The target is the divalent cation tolerance protein from Streptosporangiaceae.

Target sequence: MTTYLQVQTAVKGYRNGTKLAWSITGARLAACVRIVGPVQSVRWEEGRVRQVEEWQLLIQTTAEAFPALEAHITANHPYDTPEIIATPIVTGSAGYLSWIGRKTKRIDTSS

Starting nanobody: EVKLVESGGGLVQPGGSLRLSCAASGRTDAVDKYGWYRQTPGKQRDLVAGITDYGNTFYGDSVKGRFTISRDNTKNTVYLQMNSLKPEDTAVYYCAAIIIDEERYTVYIYWGQGTQVTVSS

Backbone model:
Amino acid sequence: MTTYLQVQTAVKGYRNGTKLAWSITGARLAACVRIVGPVQSVRWEEGRVRQVEEWQLLIQTTAEAFPALEAHITANHPYDTPEIIATPIVTGSAGYLSWIGRKTKRIDTSS
Amino acid sequence: EVKLVESGGGLVQPGGSLRLSCAASGRTDAVDKYGWYRQTPGKQRDLVAGITDYGNTFYGDSVKGRFTISRDNTKNTVYLQMNSLKPEDTAVYYCAAIIIDEERYTVYIYWGQGTQVTVSS
Repeated sequence: MTTYLQVQTAVKGYRNGTKLAWSITGARLAACVRIVGPVQSVRWEEGRVRQVEEWQLLIQTTAEAFPALEAHITANHPYDTPEIIATPIVTGSAGYLSWIGRKTKRIDTSS
Repeated sequence: EVKLVESGGGLVQPGGSLRLSCAASGRTDAVDKYGWYRQTPGKQRDLVAGITDYGNTFYGDSVKGRFTISRDNTKNTVYLQMNSLKPEDTAVYYCAAIIIDEERYTVYIYWGQGTQVTVSS
């Protein structure tokens, strides 16, 4: 039984978001990374409420891949404490969910 | 602007090897990712391999384990080592340089002219 997740993170700069998306998919840590933005984030920073422009990454992956994905984001994200939140994909079309599983955490043995 | 010149293509027997080279010139310091793509007649260009400016690599499923992309930073040259070649690998191979456009939220892609690889028994 495969549990599918949508994981989200956000980062300042379209370049940073794009590079992180490339590295995640290239490492087979997700089947899809959707880059959404610009968005406005209102949050506490250094004792003040700040409004910042960010790019949100929506990452479609598996629960099995999540520990490696979290480690990858932590290591490659420009923030010290990046947002890394996973939401379970309760259901979806069978073909699409199967595709997520096939494209995630694949050890290529076909060579 | 980035200019890309491919070399190293040719005719090879199944099971053989070739090494493609892509010499980049121009604004190479702006390039975020290089890639090798291939195209057969009547089809779209397919990604074969890519390498980011930080050295992360990725490969299409059909070539993983057989092809290796690498980069010589001092020579602005990207290589594709192709081993265990199959007739299905026959295609025109293109080098691409991809630059992130921060202002338009997209990418620009610069292409070489391509080099033919033919795997024939």

All structures and binding outcomes here are computed predictions, and none should be taken as an experimental measurement.

The first variant puts Lys33Phe in CDR1 and Glu102Phe in CDR3 on the starting nanobody, and it comes out far behind in the prediction. Originally, Lys33 lies against target Trp22, while Glu102 rests on target Arg15 and hydrogen-bonds to its backbone. The double mutant has no reliable binding pose, and the damage can't be divided between the mutations. The template, meaning the best design so far, stays as it is.

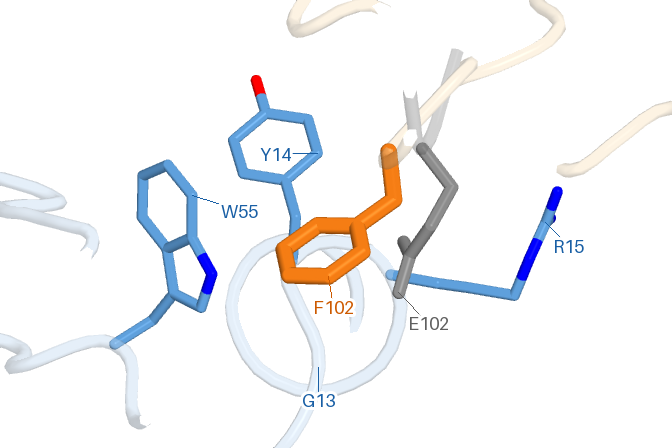
Glu102Phe overlaid on the template's pose, with the old side chain gray, the new one orange, and target Gly13, Tyr14, Arg15 and Trp55 blue. Throughout, dashed lines are the polar contacts of just the one model drawn; the text goes by what most predictions agree on, which may be fewer bonds.

Glu102Ile, on its own, is far inferior by the score. Again the nanobody can't be placed with confidence. An isoleucine side chain cannot hydrogen-bond to the backbone of target Arg15 or complement that residue's positive charge, which suggests that the glutamate's polar end helps anchor CDR3.

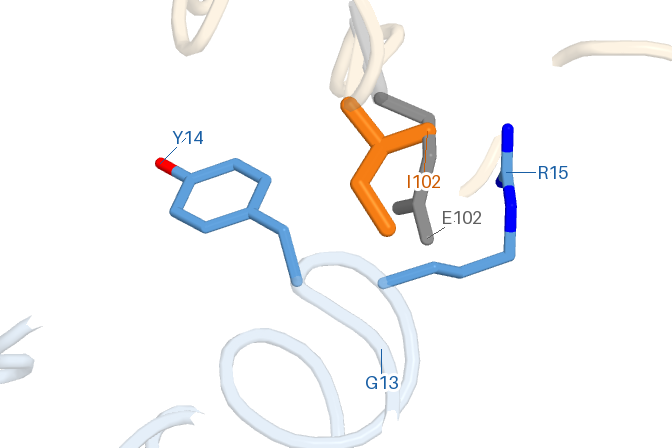
Glu102Ile overlaid on the template's pose, beside target Gly13, Tyr14 and Arg15.

Pairing Asp101Leu with Glu102Arg in CDR3 leaves the variant far behind. Asp101 only grazes target Tyr14 in the template, so Glu102 has more to lose. There is no trustworthy pose to inspect, but removing two acids and adding a positive charge near target Arg15 is plausibly a poor electrostatic match.

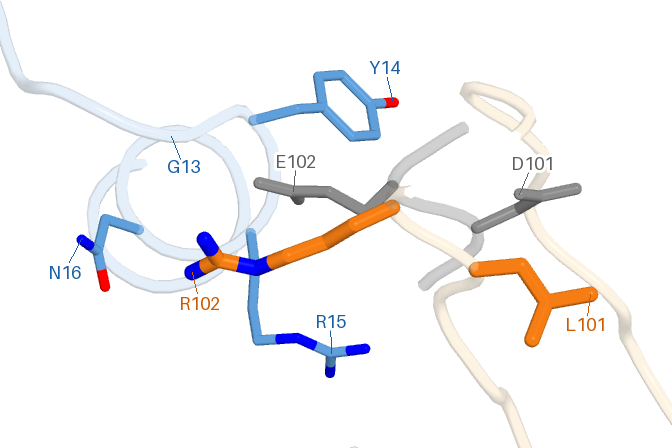
Asp101Leu and Glu102Arg overlaid on the template's pose, with target Gly13, Tyr14, Arg15 and Asn16.

Ile98Leu, also in CDR3, is far inferior to the template. Ile98 sits against target Trp22, whereas the leucine variant has no dependable pose. The two side chains are equal in size and differ in where they branch, so the fit against the indole ring, or the conformation of the loop, may depend on isoleucine's shape.

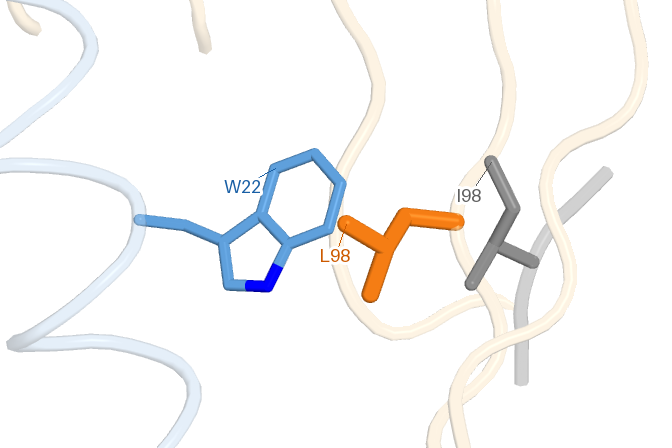
Ile98Leu next to target Trp22.

With Tyr54Glu in CDR2, the design comes out ahead in the prediction. The tyrosine hardly reaches target Lys19, but the glutamate forms a salt bridge with it. Binder Asp32 and Asp53 already pair with this helix lysine in the starting design, and a further acid appears more useful here than a mostly idle ring. This variant becomes the template.

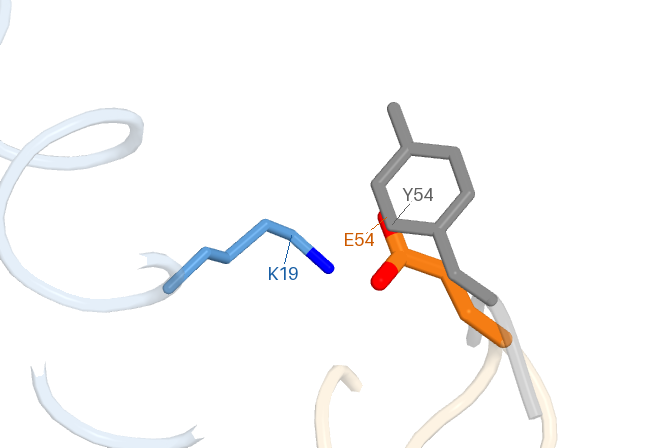
Tyr54Glu beside target Lys19.

Lys33Trp in CDR1 together with Thr57His in CDR2 is inferior by the score. Trp33 still leans on target Trp22, while His57 has no stable partner in place of the threonine's faint touch on target Gly26.

Elsewhere, binder Leu47, Phe58 and Asp61 pick up packing against target Gly26, Ser23 and Lys105, respectively. However, binder Asp32 loses its salt bridge to target Lys19 and its contact with Trp22, and binder Tyr59 loses a backbone hydrogen bond to target Arg28. The bulky tryptophan may force this rearrangement, though His57 could share the blame.

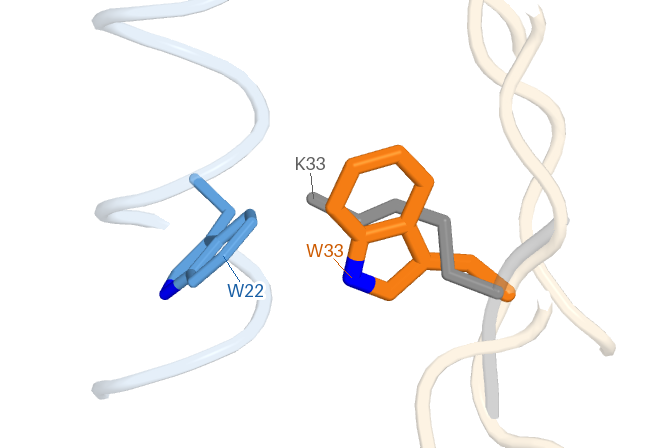
Lys33Trp at target Trp22, with the old binder overlaid on the new pose.

Combining Lys33Ile with Tyr59Trp in CDR2 gives a variant that is superior by the score. Ile33 packs against both Lys19 and Trp22 of the target, where the lysine reaches only Trp22. Trp59 gives up the backbone hydrogen bond to target Arg28 and merely brushes Gly26 and Ala27.

The pose also shifts. Binder Asn56 gains a hydrogen bond to target Asn76, and binder Leu47 meets target Gly26. Binder Asp32 settles against target Arg15 while losing its Lys19 salt bridge and Trp22 contact, and binder Asp61 loses its salt bridge to target Lys103. A compact hydrophobic residue against the target helix is an appealing explanation, but neither mutation is tested alone here. Both join Glu54 in the template.

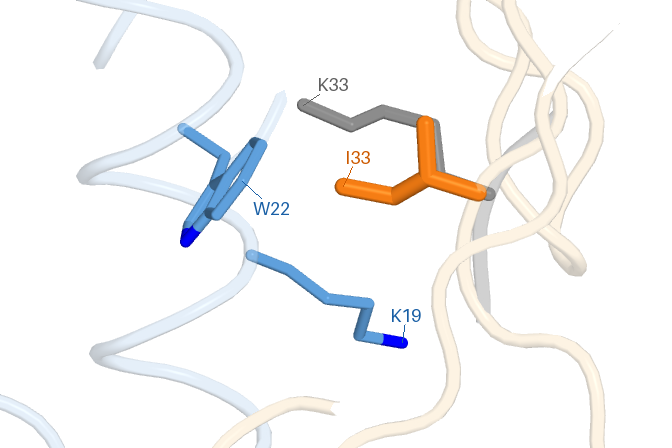
Lys33Ile with target Lys19 and Trp22, the old binder overlaid on the new pose.

Asp32Thr in CDR1 plus Phe58Asn in CDR2 comes out behind. Thr32 keeps the packing against target Arg15 and Lys19, but the salt bridge to Arg15 becomes a hydrogen bond. Asn58 makes no lasting contact, whereas the phenylalanine rests on target Ser23. Binder Trp59 now reaches that serine, and binder Asn56 stops packing against target Asn76. The lost charge, the lost ring or both could account for the drop.

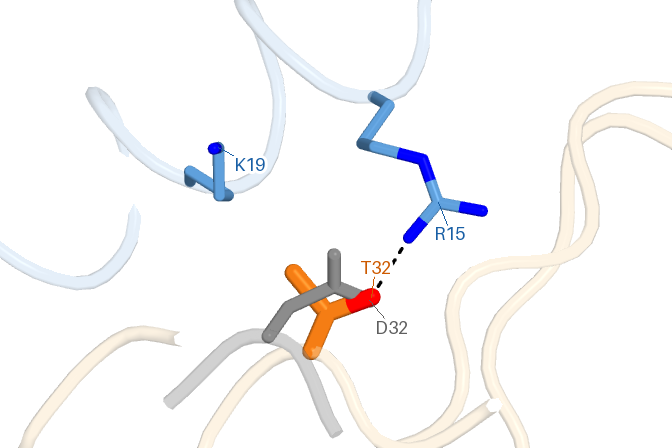
Asp32Thr alongside target Arg15 and Lys19.

A variant carrying Asn56Lys in CDR2 and Ile98Trp in CDR3 is inferior to the template. Lys56 trades the asparagine's hydrogen bond and packing with target Asn76 for a hydrogen bond to the backbone of target Ala75. Trp98 still contacts target Trp22, but binder Ile33 no longer does. Perhaps the larger ring crowds it out, although that effect can't be separated from the change at 56.

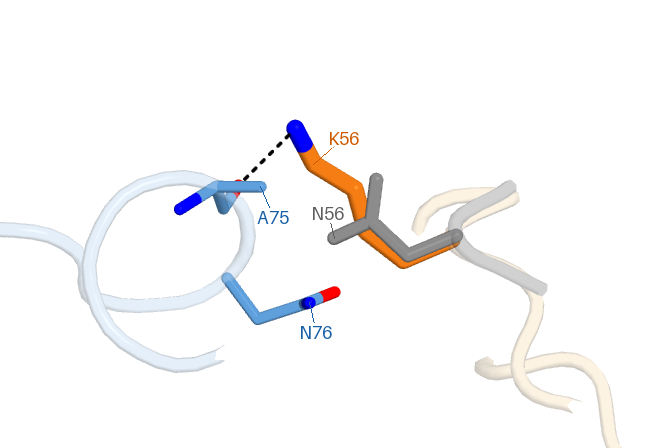
Asn56Lys near target Ala75 and Asn76.

Ile100Gln in CDR3 falls far behind in the prediction. The template's isoleucine lies across target Tyr14, Arg15, Thr18 and Lys19, and with glutamine no convincing pose emerges. Even charged residues such as arginine and lysine have long hydrocarbon stems, so this stretch of helix probably suits a nonpolar partner better than an amide.

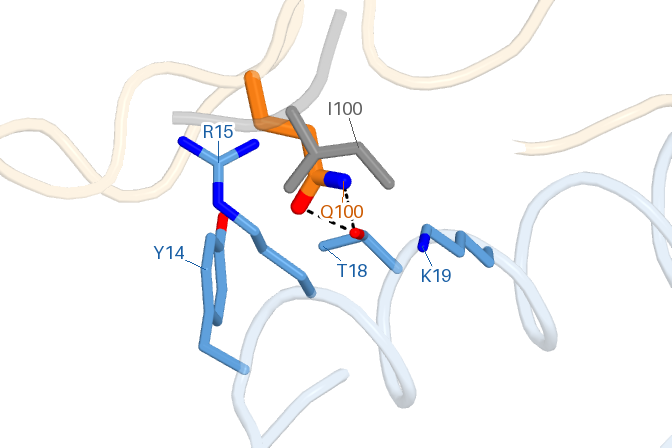
Ile100Gln with target Tyr14, Arg15, Thr18 and Lys19.

Tyr105Arg, further along CDR3, comes out about level with the template. Like the tyrosine, the arginine makes a backbone hydrogen bond to target Tyr14 and packs against target Tyr14 and Trp55. Its long chain and flat end can apparently stand in for the ring. The template keeps Tyr105.

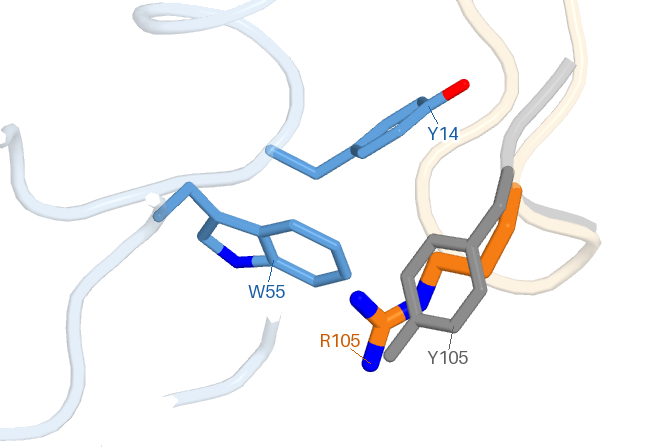
Tyr105Arg against target Tyr14 and Trp55.

Asp32Leu with Trp59Pro leaves the score essentially unchanged. Leu32 gives up the salt bridge to target Arg15 but packs against Thr18 as well as Arg15 and Lys19, and Pro59 only skims target Ala27. Binder Asp53 takes up a salt bridge to Arg15, and binder Thr52 and Phe58 gain contacts with target Lys19 and His72, respectively. Meanwhile, binder Glu102 loses its hydrogen bond and packing with Arg15. Gains and losses seem to cancel, and neither mutation is kept.

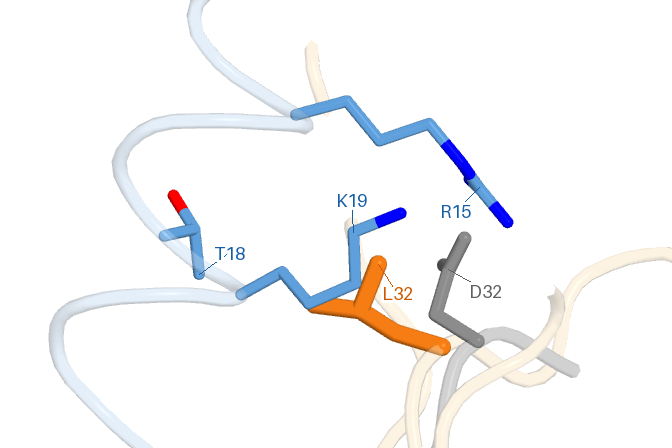
Asp32Leu beside target Arg15, Thr18 and Lys19.

By the score, Asp53Tyr in CDR2 is far inferior. The aspartate forms a salt bridge with target Lys19, and the tyrosine makes only glancing contact with it. The likely cost is the lost charge pair, possibly compounded by having to accommodate a large ring.

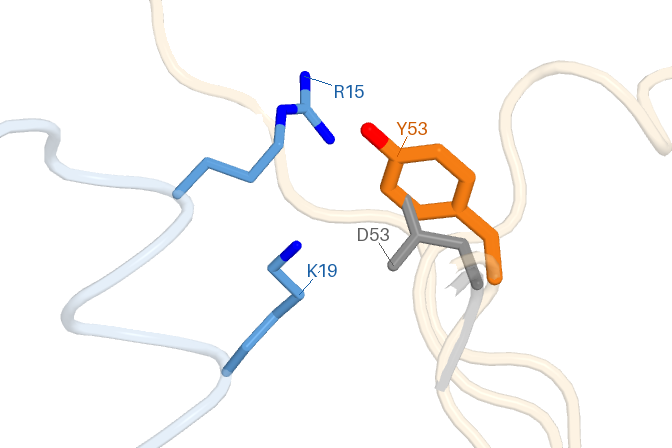
Asp53Tyr with target Arg15 and Lys19.

Ile100Val roughly ties with the template. Valine keeps the packing on target Tyr14, Arg15 and Thr18, no longer reaches Lys19, and adds a backbone hydrogen bond to Arg15. Set beside the glutamine result, this suggests that a branched hydrophobic side chain matters more than its exact length. Ile100 stays.

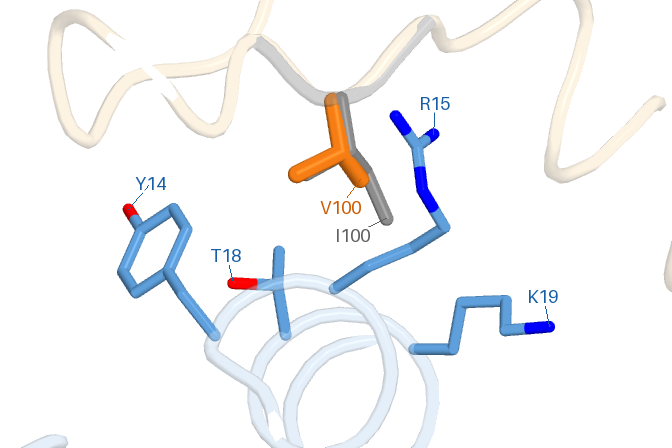
Ile100Val against target Tyr14, Arg15, Thr18 and Lys19.

When Asp53Gly is combined with Tyr105Arg, the variant comes out behind. Gly53 has no persistent contact, so this position's salt bridge to target Lys19 is gone, while Arg105 again preserves the contacts with target Tyr14 and Trp55. Binder Asp61 gains packing on target Arg28, and binder Glu102 loses its packing on target Arg15. Since Tyr105Arg alone is about neutral on this template, the glycine is the probable cause.

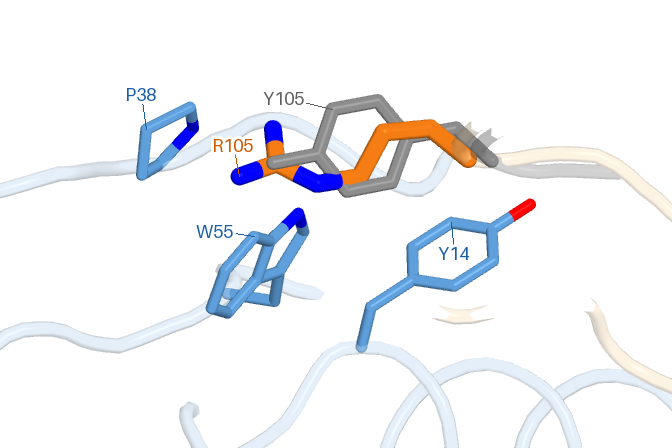
Tyr105Arg with target Tyr14, Pro38 and Trp55.

Trp59Leu in CDR2 comes out ahead in the prediction. Both side chains scarcely touch target Gly26 and Ala27, so their direct contacts don't explain the gain. Elsewhere, framework Leu47 moves from target Gly26 to Trp22 and framework Asp61 packs against target Arg28, although binder Lys64 also ends up near the like-charged target Lys105. The smaller residue may let the nanobody settle a little differently. Leu59 is carried into the template alongside Ile33 and Glu54.

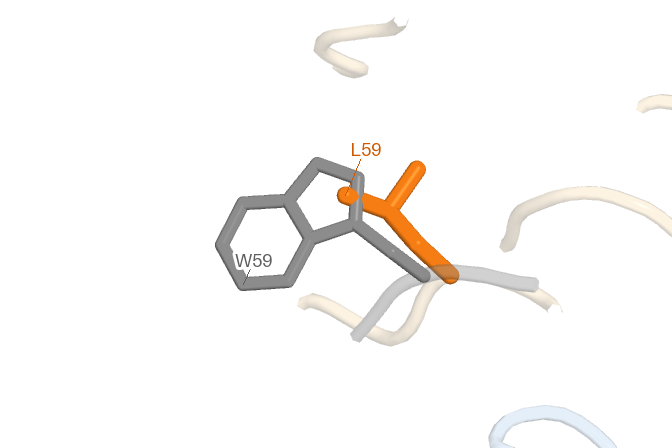
Trp59Leu, with no target residue close enough to be drawn.

Ile33Val and Leu59Ile together are far inferior by the score. Ile33 packs against target Lys19 and Trp22, but the shorter valine only grazes Lys19. Position 59 remains marginal to the interface. Binder Leu47 loses target Trp22, binder Asp61 loses its packing on target Lys105, and binder Thr106 loses a backbone hydrogen bond to target Tyr14. The contacts point toward valine being too short, though an effect of Ile59 can't be excluded.

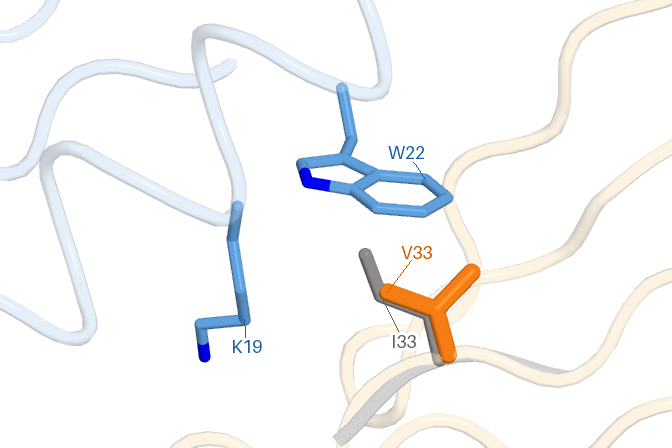
Ile33Val near target Lys19 and Trp22.

Asp53Gln puts the design behind the template. Glutamine is polar but neutral, and it finds no steady contact to replace the salt bridge with target Lys19. Tyrosine, glycine and glutamine differ widely in size, yet all appear in losing variants, which argues that the negative charge is what counts here.

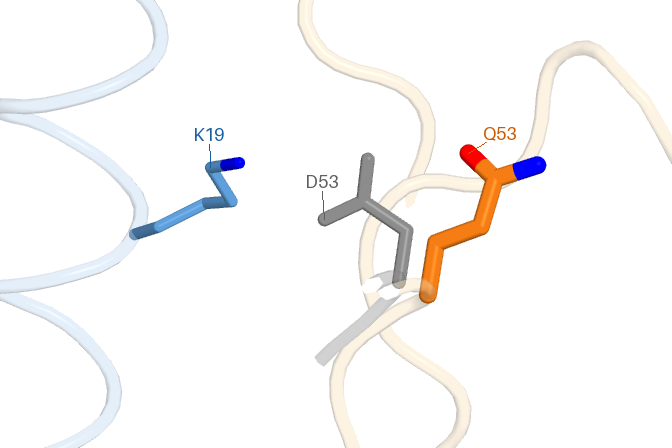
Asp53Gln beside target Lys19.

Ile33Phe comes out far behind in the prediction. The phenylalanine still touches target Trp22 but loses the isoleucine's packing on Lys19, and binder Leu47 comes away from Trp22. As a single mutation, it indicates that hydrophobicity alone is not enough at 33, probably because an aromatic ring fits this space poorly.

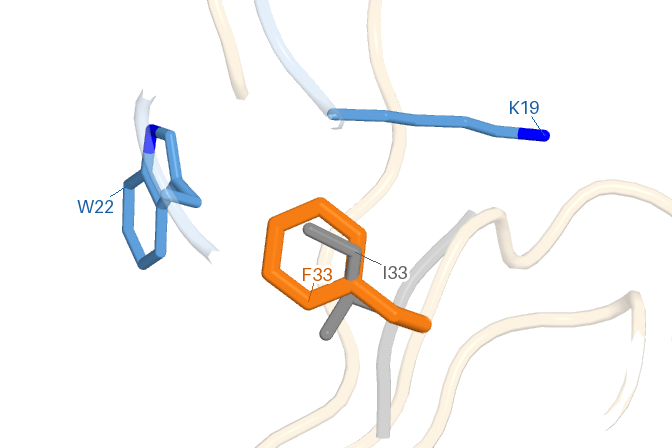
Ile33Phe with target Lys19 and Trp22.

The best design overall carries Lys33Ile, Tyr54Glu and Tyr59Leu relative to the starting nanobody. It comes out far ahead of that start in the prediction, and its interface is modelled with confidence.

Final sequence: EVKLVESGGGLVQPGGSLRLSCAASGRTDAVDIYGWYRQTPGKQRDLVAGITDEGNTFLGDSVKGRFTISRDNTKNTVYLQMNSLKPEDTAVYYCAAIIIDEERYTVYIYWGQGTQVTVSS

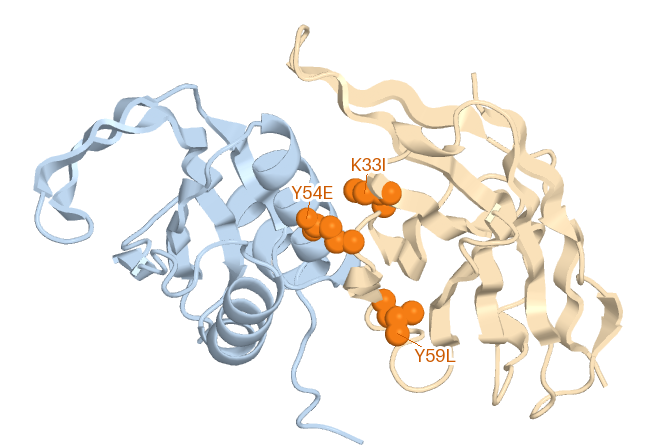
The whole final complex, with the target pale blue, the binder pale orange and the side chains that differ from the start as orange spheres.

What the predictions favor against this target is acidic residues around closely fitted aliphatic ones, mostly facing the target helix from Tyr14 to Trp22. Binder Asp53 and Glu54 pair with target Lys19, and binder Asp32 and Glu102 pair with target Arg15. Every variant that replaces the acid at 53 or 102 falls behind. Position 32 looks more negotiable, since a variant with leucine there holds level.

For packing, the predictions favor isoleucine at binder positions 33 and 98, which surround target Trp22 along with binder Leu47, Phe58 and Ile109. Position 100 does well with isoleucine or valine, and 105 accepts tyrosine or arginine against target Tyr14 and Trp55. Binder Asn56, hydrogen-bonded to target Asn76, and Phe58 seem worth keeping, though each is changed only in a double mutant. Leucine is preferred over tryptophan at 59 despite little direct contact.

The changes to avoid, going by the predictions, are removing the acids at 53 and 102, putting a polar amide at 100, and altering the size or branching of the isoleucines beside target Trp22, where even a swap to leucine at 98 is heavily penalized.